A lysine projecting from a helix marked the site on the target, a DUF2007 domain-containing protein from the FCB group. Its charged tip and aliphatic stem both met the CDR3 loop of the starting nanobody. All structures and binding outcomes described here were predicted, not measured.

Target sequence: MSYREPLVTVITATNPGLLAVIKSVLDDAEIPCITRGEGFQTLYAAGHVDVLVFESDAEQARALLKDL

Starting nanobody: QVQLVESGGGSVQAGGSLRLSCAASGTTSSIKTYGWFRQAPGKEREGVAALSIKYDLIYYADSVKGRFTVSLDNAKNTVYLQMNSLKPEDTALYYCAADNFSTISDFSPSEYAYWGQGTQVTVSA

Modelled complex:
């Protein structure tokens, strides 16, 4: 089943440690998320991964992730 | 530890169908997400479909949407990829992947912890 409402970016992860924490925080709160981006395996640029949640979850997700 | 073994690959004429299987073994209770990827000769590995078990979410690449279907037999720890209306462009080595997070990657291979060895699918014109 595909997602049913718009996805919005709530945070951009700049390293794999941060991404793992973000995934854990959202999963503990039972907020589904999708990641997008090239990952962290580029030689010359800081890779980034955008973390998206359904629009209805965005306020809660941002609040949980604020202190990261 | 998780091991993944793909099967069901083969040769088929354009317009035909194949069903791939991915049997998971080991600590399978830790698996939260399955993904299917493929790699054609001379191309980068690309995502085909992903399934998040906890959230019952399935995501398909635009190139396969409407033709391919992912399903999970949780009792057998086996995920399937039903491929219909196959095209020569679908020719590739198909990989099963799995991960311990419920997050669906937009088909980034680096987001998946476990990989099978792949099964070849060849579609003749």
């Amino acid at each position: 089943m595909s997602y049913r409402e718009p996805l919005v970016t709530v945070i951009t992860a700049t390293n794999p440690g941060l991404l793992a924490v973000i995934k854990s925080v959202l999963d503990d709160a039972e907020i589904p998320c999708i990641t997008r981006g090239e990952g962290f395996q580029t030689l010359y640029a800081a890779g980034h991964v955008d973390v998206l949640v359904f629009e209805s979850d965005a306020e809660q997700a941002r609040a949980l992730l604020k202190d990261l | 530890q998780v091991q993944l073994v793909e099967s069901g690959g083969g040769s088929v004429q354009a317009g035909g169908s194949l069903r791939l299987s991915c049997a998971a073994s080991g600590t399978t209770s830790s698996i939260k997400t399955y993904g299917w990827f493929r790699q054609a000769p001379g191309k980068e590995r690309e995502g085909v479909a992903a399934l998040s078990i906890k959230y019952d979410l399935i995501y398909y690449a635009d190139s396969v949407k409407g033709r391919f279907t992912v399903s999970l037999d949780n009792a057998k720890n086996t995920v399937y990829l039903q491929m219909n209306s196959l095209k020569p462009e679908d020719t590739a080595l198909y990989y099963c992947a799995a991960d311990n997070f419920s997050t669906i990657s937009d088909f980034s291979p680096s987001e998946y912890a476990y990989w099978g060895q792949g099964t070849q699918v060849t579609v003749s014109a």

Numbering runs sequentially along each chain and follows no antibody scheme. That lysine, Lys23, formed a salt bridge with binder Glu111 and lay against binder Phe101 and Thr103. Nearby, binder Ile104 and Asp106 made backbone hydrogen bonds along target Cys33 and Thr35, while CDR2 reached target Asp27, the loop beyond it and the amino terminus.

Under Tyr55Lys, the first step, predicted binding to the target was worse. The CDR2 tyrosine had hydrogen-bonded to target Asp27 and rested on the loop formed by Glu30, Ile31 and Pro32. The variant could not be placed reliably, perhaps because a flexible, charged chain was a poor substitute for a flat ring.

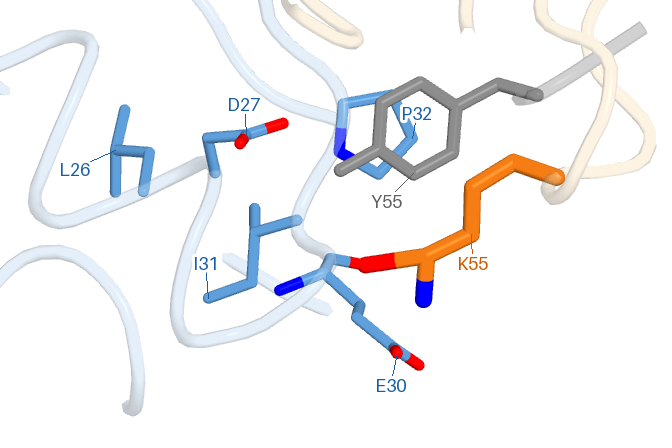
Tyr55Lys near target Asp27, Glu30, Ile31 and Pro32, with the old side chain gray, the new one orange and target residues blue. Only one of the repeated predictions is pictured each time, with dashes for its possible hydrogen bonds; the description keeps to bonds found in a majority of the models.

With Ser102Lys/Ser105His on the binder, computed affinity decreased relative to the running best, still the starting design. These CDR3 serines had only grazed target Asp27 and Thr35, respectively. Their larger replacements left the binding mode uncertain, and neither could be blamed alone.

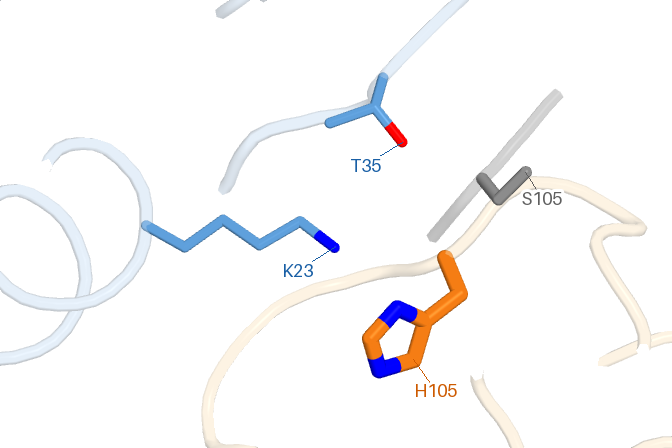
Ser105His beside target Lys23 and Thr35.

Swapping in Ser102Tyr left the nanobody a weaker predicted binder. The serine's light touch on target Asp27 gave way to a complex with no dependable geometry. An aromatic ring may have been too bulky for this part of CDR3.

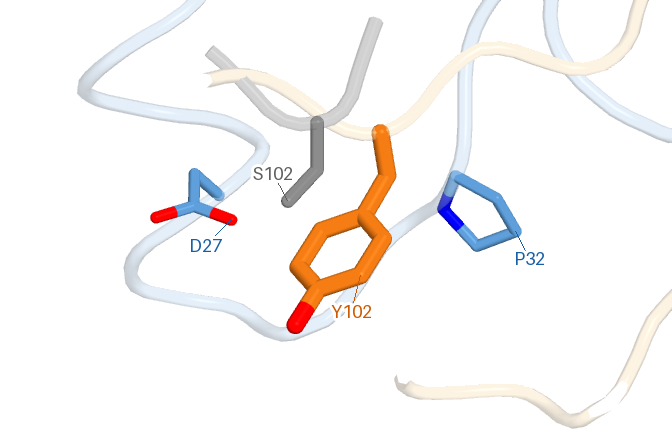
Ser102Tyr beside target Asp27 and Pro32.

The Ile58Gln variant's modelled grip was about as tight as before, and the mutation was not kept. In CDR2, Ile58 had leaned on target Met1 and shared a backbone hydrogen bond with Ser2. Glutamine found no lasting partner, and binder Tyr59 lost target Tyr3, which suggested that these amino-terminal contacts contributed little.

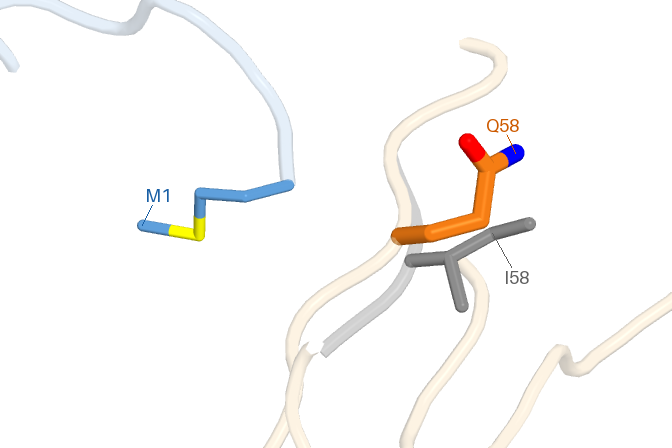
Ile58Gln beside target Met1.

Under Tyr55Trp/Leu57Ala, binding was predicted to be worse. The step enlarged the ring lying on the target's Glu30 to Pro32 loop and trimmed the CDR2 leucine that had met target Phe54. No trustworthy arrangement emerged, so crowding and lost hydrophobic contact both remained possible causes.

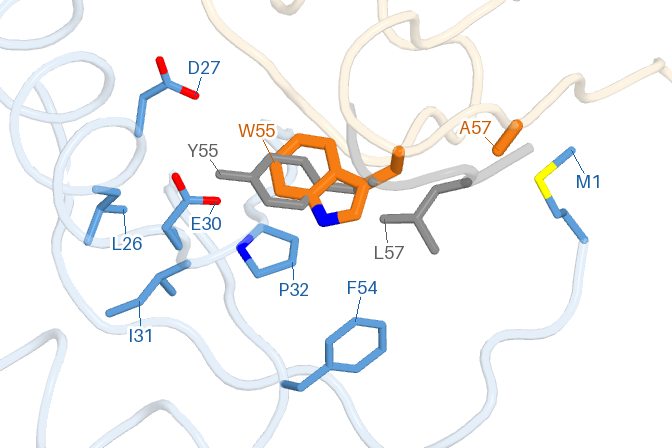
Tyr55Trp/Leu57Ala among target residues including Asp27, Glu30, Pro32 and Phe54.

With Tyr59Asp/Ser102Asn, expected affinity fell below that of the running best. Binder Tyr59 had lain against target Tyr3, and binder Ser102 had brushed target Asp27. The variant's position on the target was unresolved, and the step could not separate the new charge in CDR2 from the new amide in CDR3.

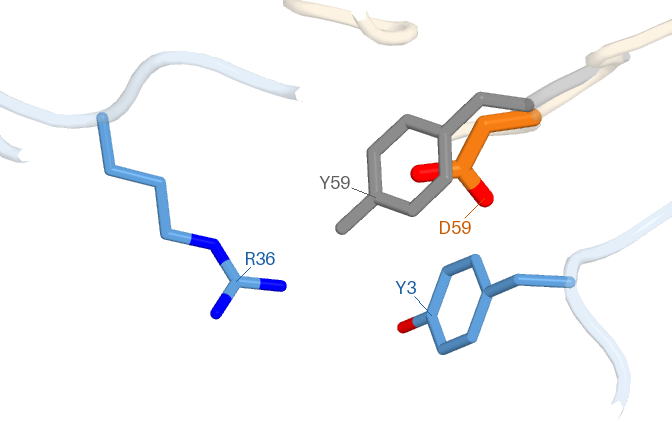
Tyr59Asp near target Tyr3 and Arg36, with the variant laid onto the earlier design's pose.

Swapping in Phe107Gly made the nanobody a stronger predicted binder and gave a new running best. The CDR3 phenylalanine had held no persistent contact, and glycine merely skimmed target Gly37. Elsewhere, binder Lys54 moved its salt bridge from target Asp27 to Glu30, and both it and binder Tyr55 lost their hydrogen bonds to Asp27. Binder Ser102 gained a backbone hydrogen bond to that aspartate, and binder Glu111 reached target Leu19. The benefit was probably indirect, with glycine letting the loop settle differently.

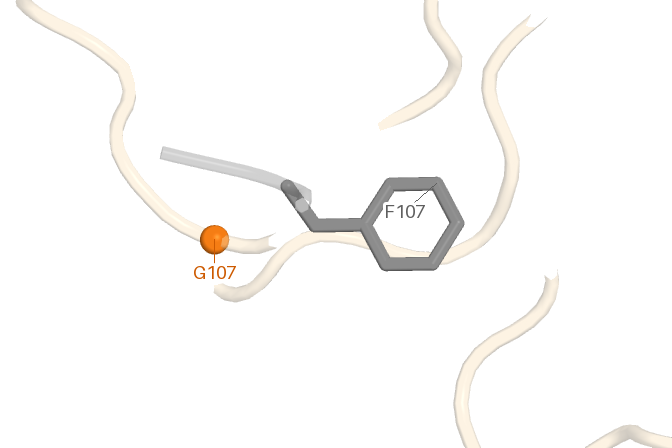
Phe107Gly, with no target residue close enough to be drawn.

The Phe101Leu variant's predicted grip was looser than that of the new running best. In CDR3, the ring had covered Lys23 and Ser24 of the target helix, whereas leucine met Lys23 and Asp27. New polar contacts, including a salt bridge from binder Lys32 to target Asp27, apparently did not make up for the broad aromatic face.

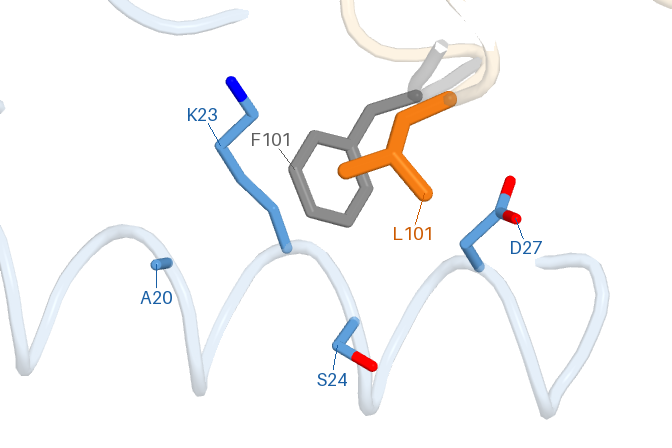
Phe101Leu against target Ala20, Lys23, Ser24 and Asp27.

Under Ser102Asn, computed binding was better, and the mutation joined Phe107Gly in the running best. Asparagine kept the backbone hydrogen bond to target Asp27 and added packing against it, while binder Phe101 regained contact with target Ala20. A modest increase in size seemed to suit the position. The same mutation had fared worse alongside Tyr59Asp, but that variant also lacked Gly107, so either difference could have mattered.

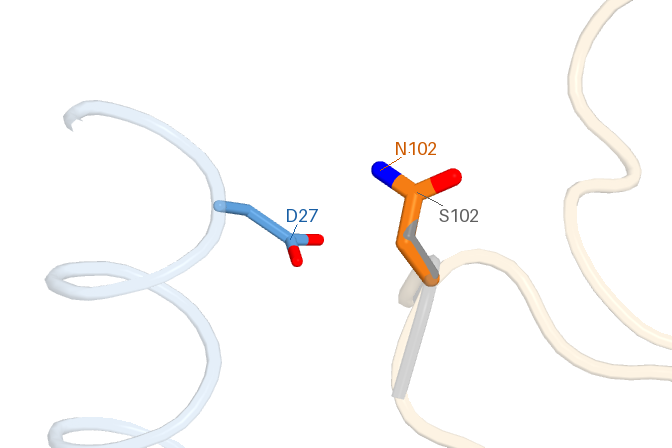
Ser102Asn beside target Asp27.

With Phe101Val, modelled affinity decreased relative to the running best. Phenylalanine had spanned target Ala20, Lys23 and Ser24, but the short, branched valine scarcely reached Lys23. Binder Lys54 and Tyr55 returned to target Asp27 as binder Asn102 lost its backbone bond there. As with leucine, poorer coverage of the helix was the likely cost.

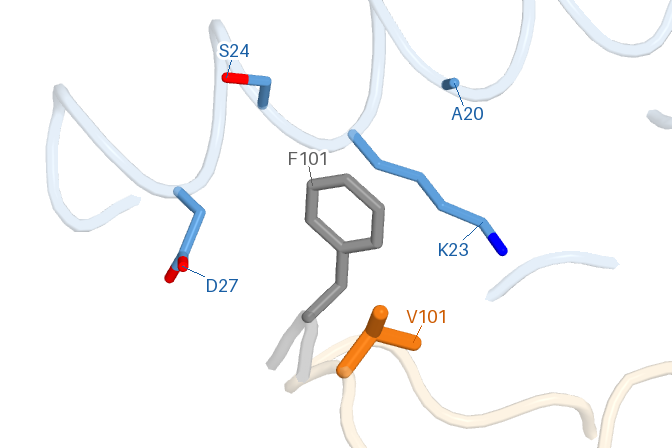
Phe101Val against target Ala20, Lys23, Ser24 and Asp27.

Swapping in Asp106Tyr left a weaker binder in the prediction. Tyrosine preserved this CDR3 position's backbone bond to target Thr35 and its packing against Arg36, but a neutral ring could not maintain the salt bridge to the arginine. That charge pair plausibly mattered, although other contacts also slipped, including binder Thr103 on target Ile34.

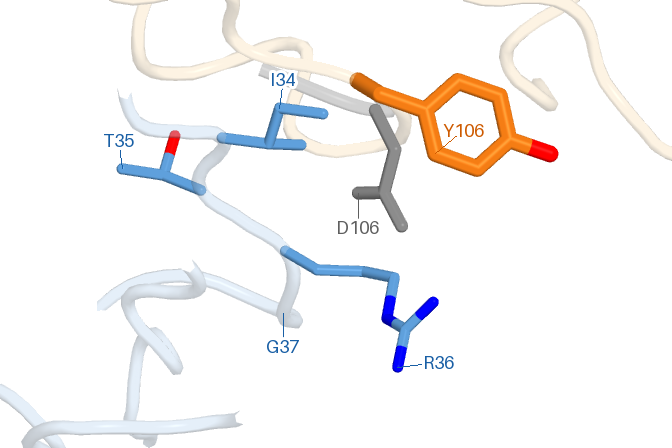
Asp106Tyr beside target Ile34, Thr35, Arg36 and Gly37.

The Phe101Leu/Asp106Val variant's computed grip was looser than before. The nanobody shifted on the target, and its Leu101 retained only a glancing contact with target Lys23. Binder Val106 kept the backbone bond to target Thr35 but lost both packing and charge pairing with Arg36. Either loss could have accounted for the result.

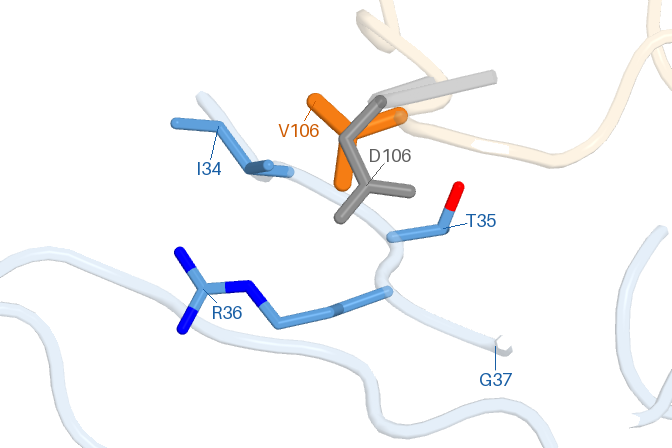
Asp106Val beside target Ile34, Thr35, Arg36 and Gly37.

Under Tyr55Asp, predicted binding was far worse. In the running best the ring lay on target Glu30 and Pro32, and with aspartate the nanobody had no well-defined placement. The mutation probably did double harm, removing a packing surface and bringing negative charge near the target's acidic Glu30.

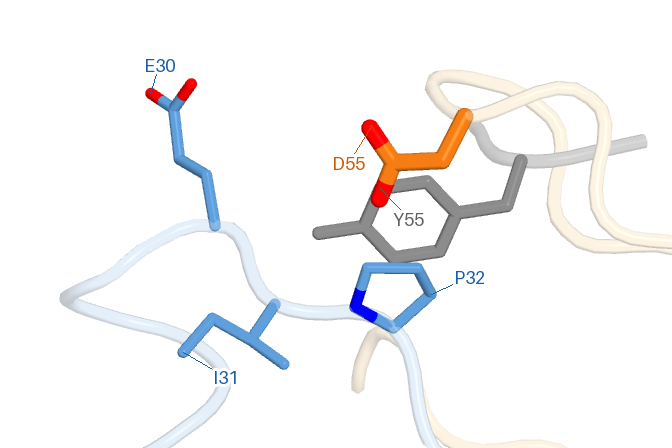
Tyr55Asp beside target Glu30, Ile31 and Pro32.

With Glu111Phe, expected affinity dropped below that of the running best. The CDR3 glutamate had touched target Leu19 and Thr35, hydrogen-bonded to the latter and paired with Lys23. Phenylalanine nestled among target Leu19, Gly39, Phe40 and Val49, yet this wider hydrophobic contact seemed worth less than the polar bonds it replaced.

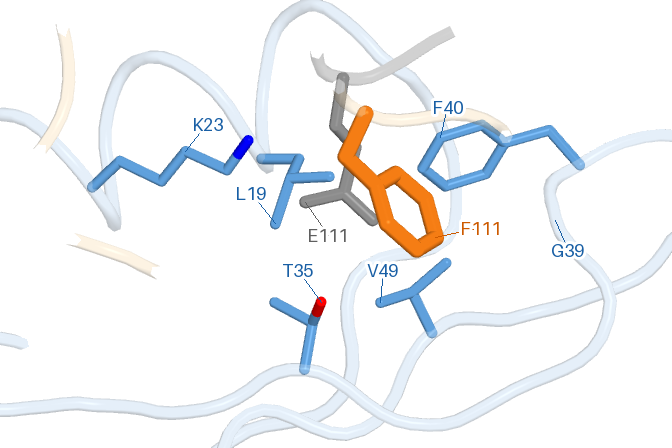
Glu111Phe among target Leu19, Lys23, Thr35, Gly39, Phe40 and Val49.

Swapping in Glu111Asp produced a weaker predicted binder. Aspartate, shorter by a methylene group, made only a backbone hydrogen bond with target Lys23, giving up the salt bridge and the contacts with Leu19 and Thr35. Binder Asp99 paired with the lysine instead. Reach, as well as charge, appeared to matter at position 111.

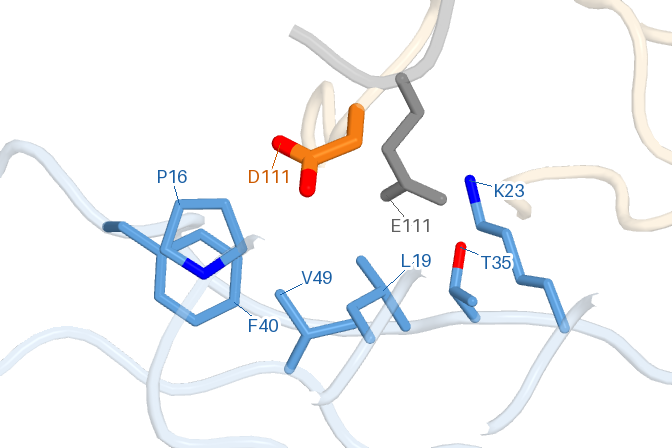
Glu111Asp among target residues including Leu19, Lys23 and Thr35.

The Tyr55Phe variant's modelled grip was neither clearly tighter nor clearly looser, so tyrosine stayed. Phenylalanine covered target Glu30 and Pro32 as tyrosine had, and also touched Ile31. The hydroxyl thus looked dispensable in this background, with the ring doing the work.

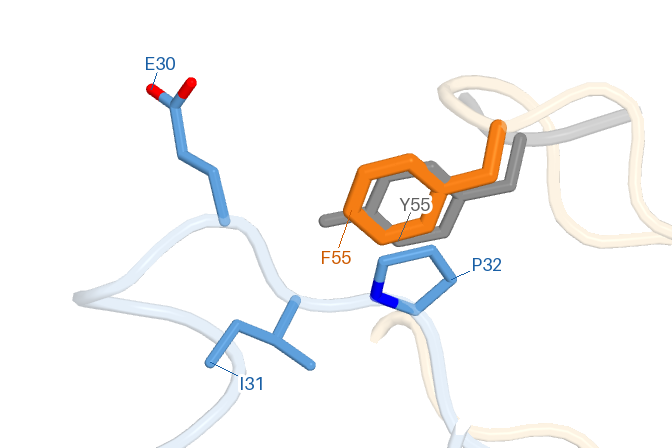
Tyr55Phe beside target Glu30, Ile31 and Pro32.

Under Asn100Thr/Asp106Glu, binding was predicted to be better, and both CDR3 mutations entered the running best. Glutamate retained the backbone bond to target Thr35 and the packing and salt bridge with Arg36, while adding a hydrogen bond to target Tyr3 and contact with Ile34. Binder Asn100 had grazed target Asp27, but threonine had no stable partner, and binder Leu57 lost target Tyr3. The contacts pointed toward the longer acid, although neither mutation was tested alone.

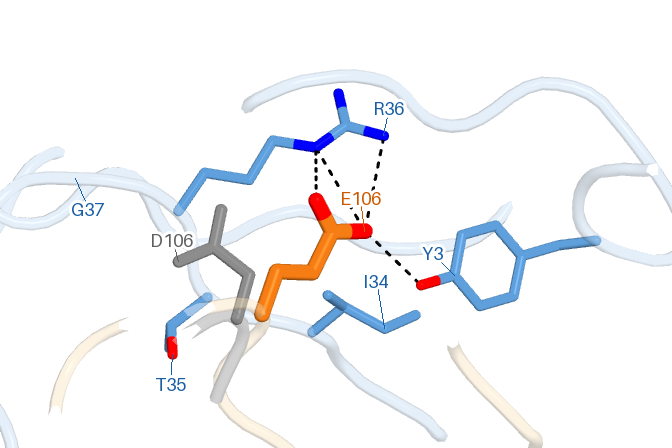
Asp106Glu among target Tyr3, Ile34, Thr35, Arg36 and Gly37.

With Glu111Met, computed affinity decreased relative to the running best. Methionine was long enough to stay on target Leu19, but it lost the salt bridge with Lys23 and the contacts with Thr35. Length without a carboxylate was apparently not enough.

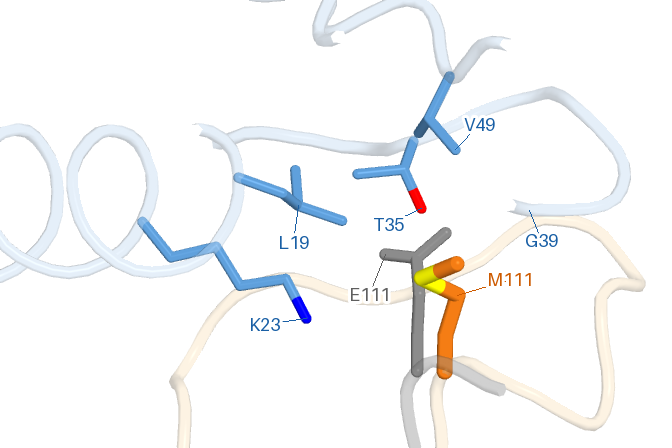
Glu111Met among target Leu19, Lys23, Thr35, Gly39 and Val49.

Swapping in Tyr55Glu/Thr103Asn left the nanobody a far weaker predicted binder. Binder Glu55 no longer held the target's Glu30 to Pro32 loop, and binder Lys54 lost its salt bridge to Glu30. In CDR3, Asn103 still lay on target Lys23 and Cys33 but traded packing on Ile34 and Thr35 for a hydrogen bond to Thr35. The resemblance to Tyr55Asp made the acid the likelier cause, without clearing Thr103Asn.

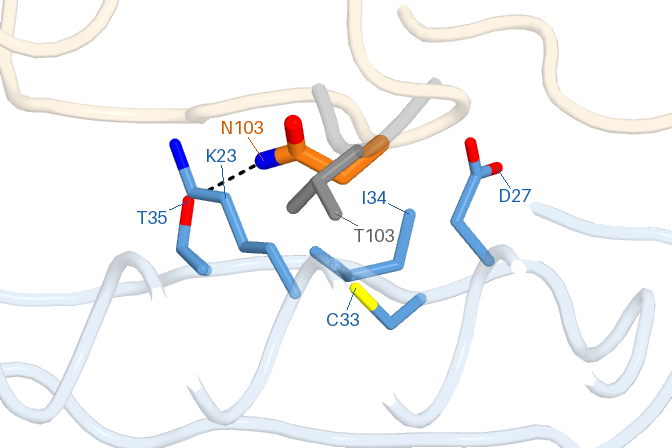
Thr103Asn among target Lys23, Asp27, Cys33, Ile34 and Thr35.

The best design overall was Asn100Thr/Ser102Asn/Asp106Glu/Phe107Gly. It was predicted to bind far better than the starting nanobody, through a confidently modelled interface.

Final sequence: QVQLVESGGGSVQAGGSLRLSCAASGTTSSIKTYGWFRQAPGKEREGVAALSIKYDLIYYADSVKGRFTVSLDNAKNTVYLQMNSLKPEDTALYYCAADTFNTISEGSPSEYAYWGQGTQVTVSA

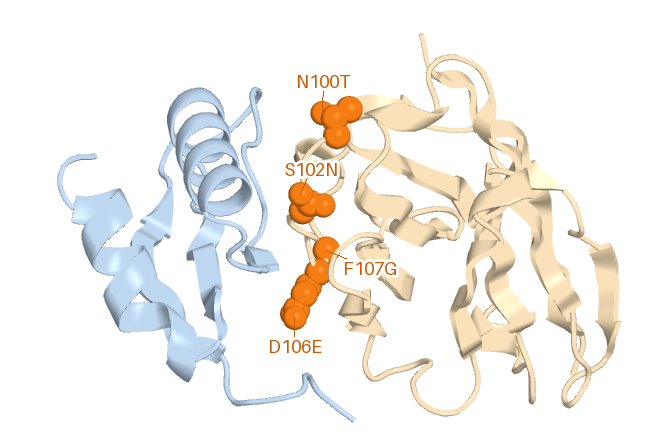
The final complex, with the target pale blue, the binder pale orange and the side chains that differ from the start as orange spheres.

The predictions favored a binder whose CDR3 backbone, at positions 104 and 106, paired with target Cys33 and Thr35, and whose long acidic side chains met the neighboring basic residues. Glutamate at binder 111 served target Lys23 and Thr35, and glutamate at 106, introduced together with Thr100, served target Arg36. Aromatic rings were preferred at binder 101, where phenylalanine covered the target helix, and at 55, where tyrosine or phenylalanine lay over target Pro32. In support, binder Asn102 fitted against target Asp27, and glycine did better than phenylalanine at 107.

The predictions disfavored charge at binder 55, above all negative charge, along with smaller aliphatic side chains at 101, a bulky ring at 102, loss of the acid at 106, and a shorter or neutral residue at 111. At this site, added hydrophobic contact did not appear to repay the loss of a well-placed salt bridge.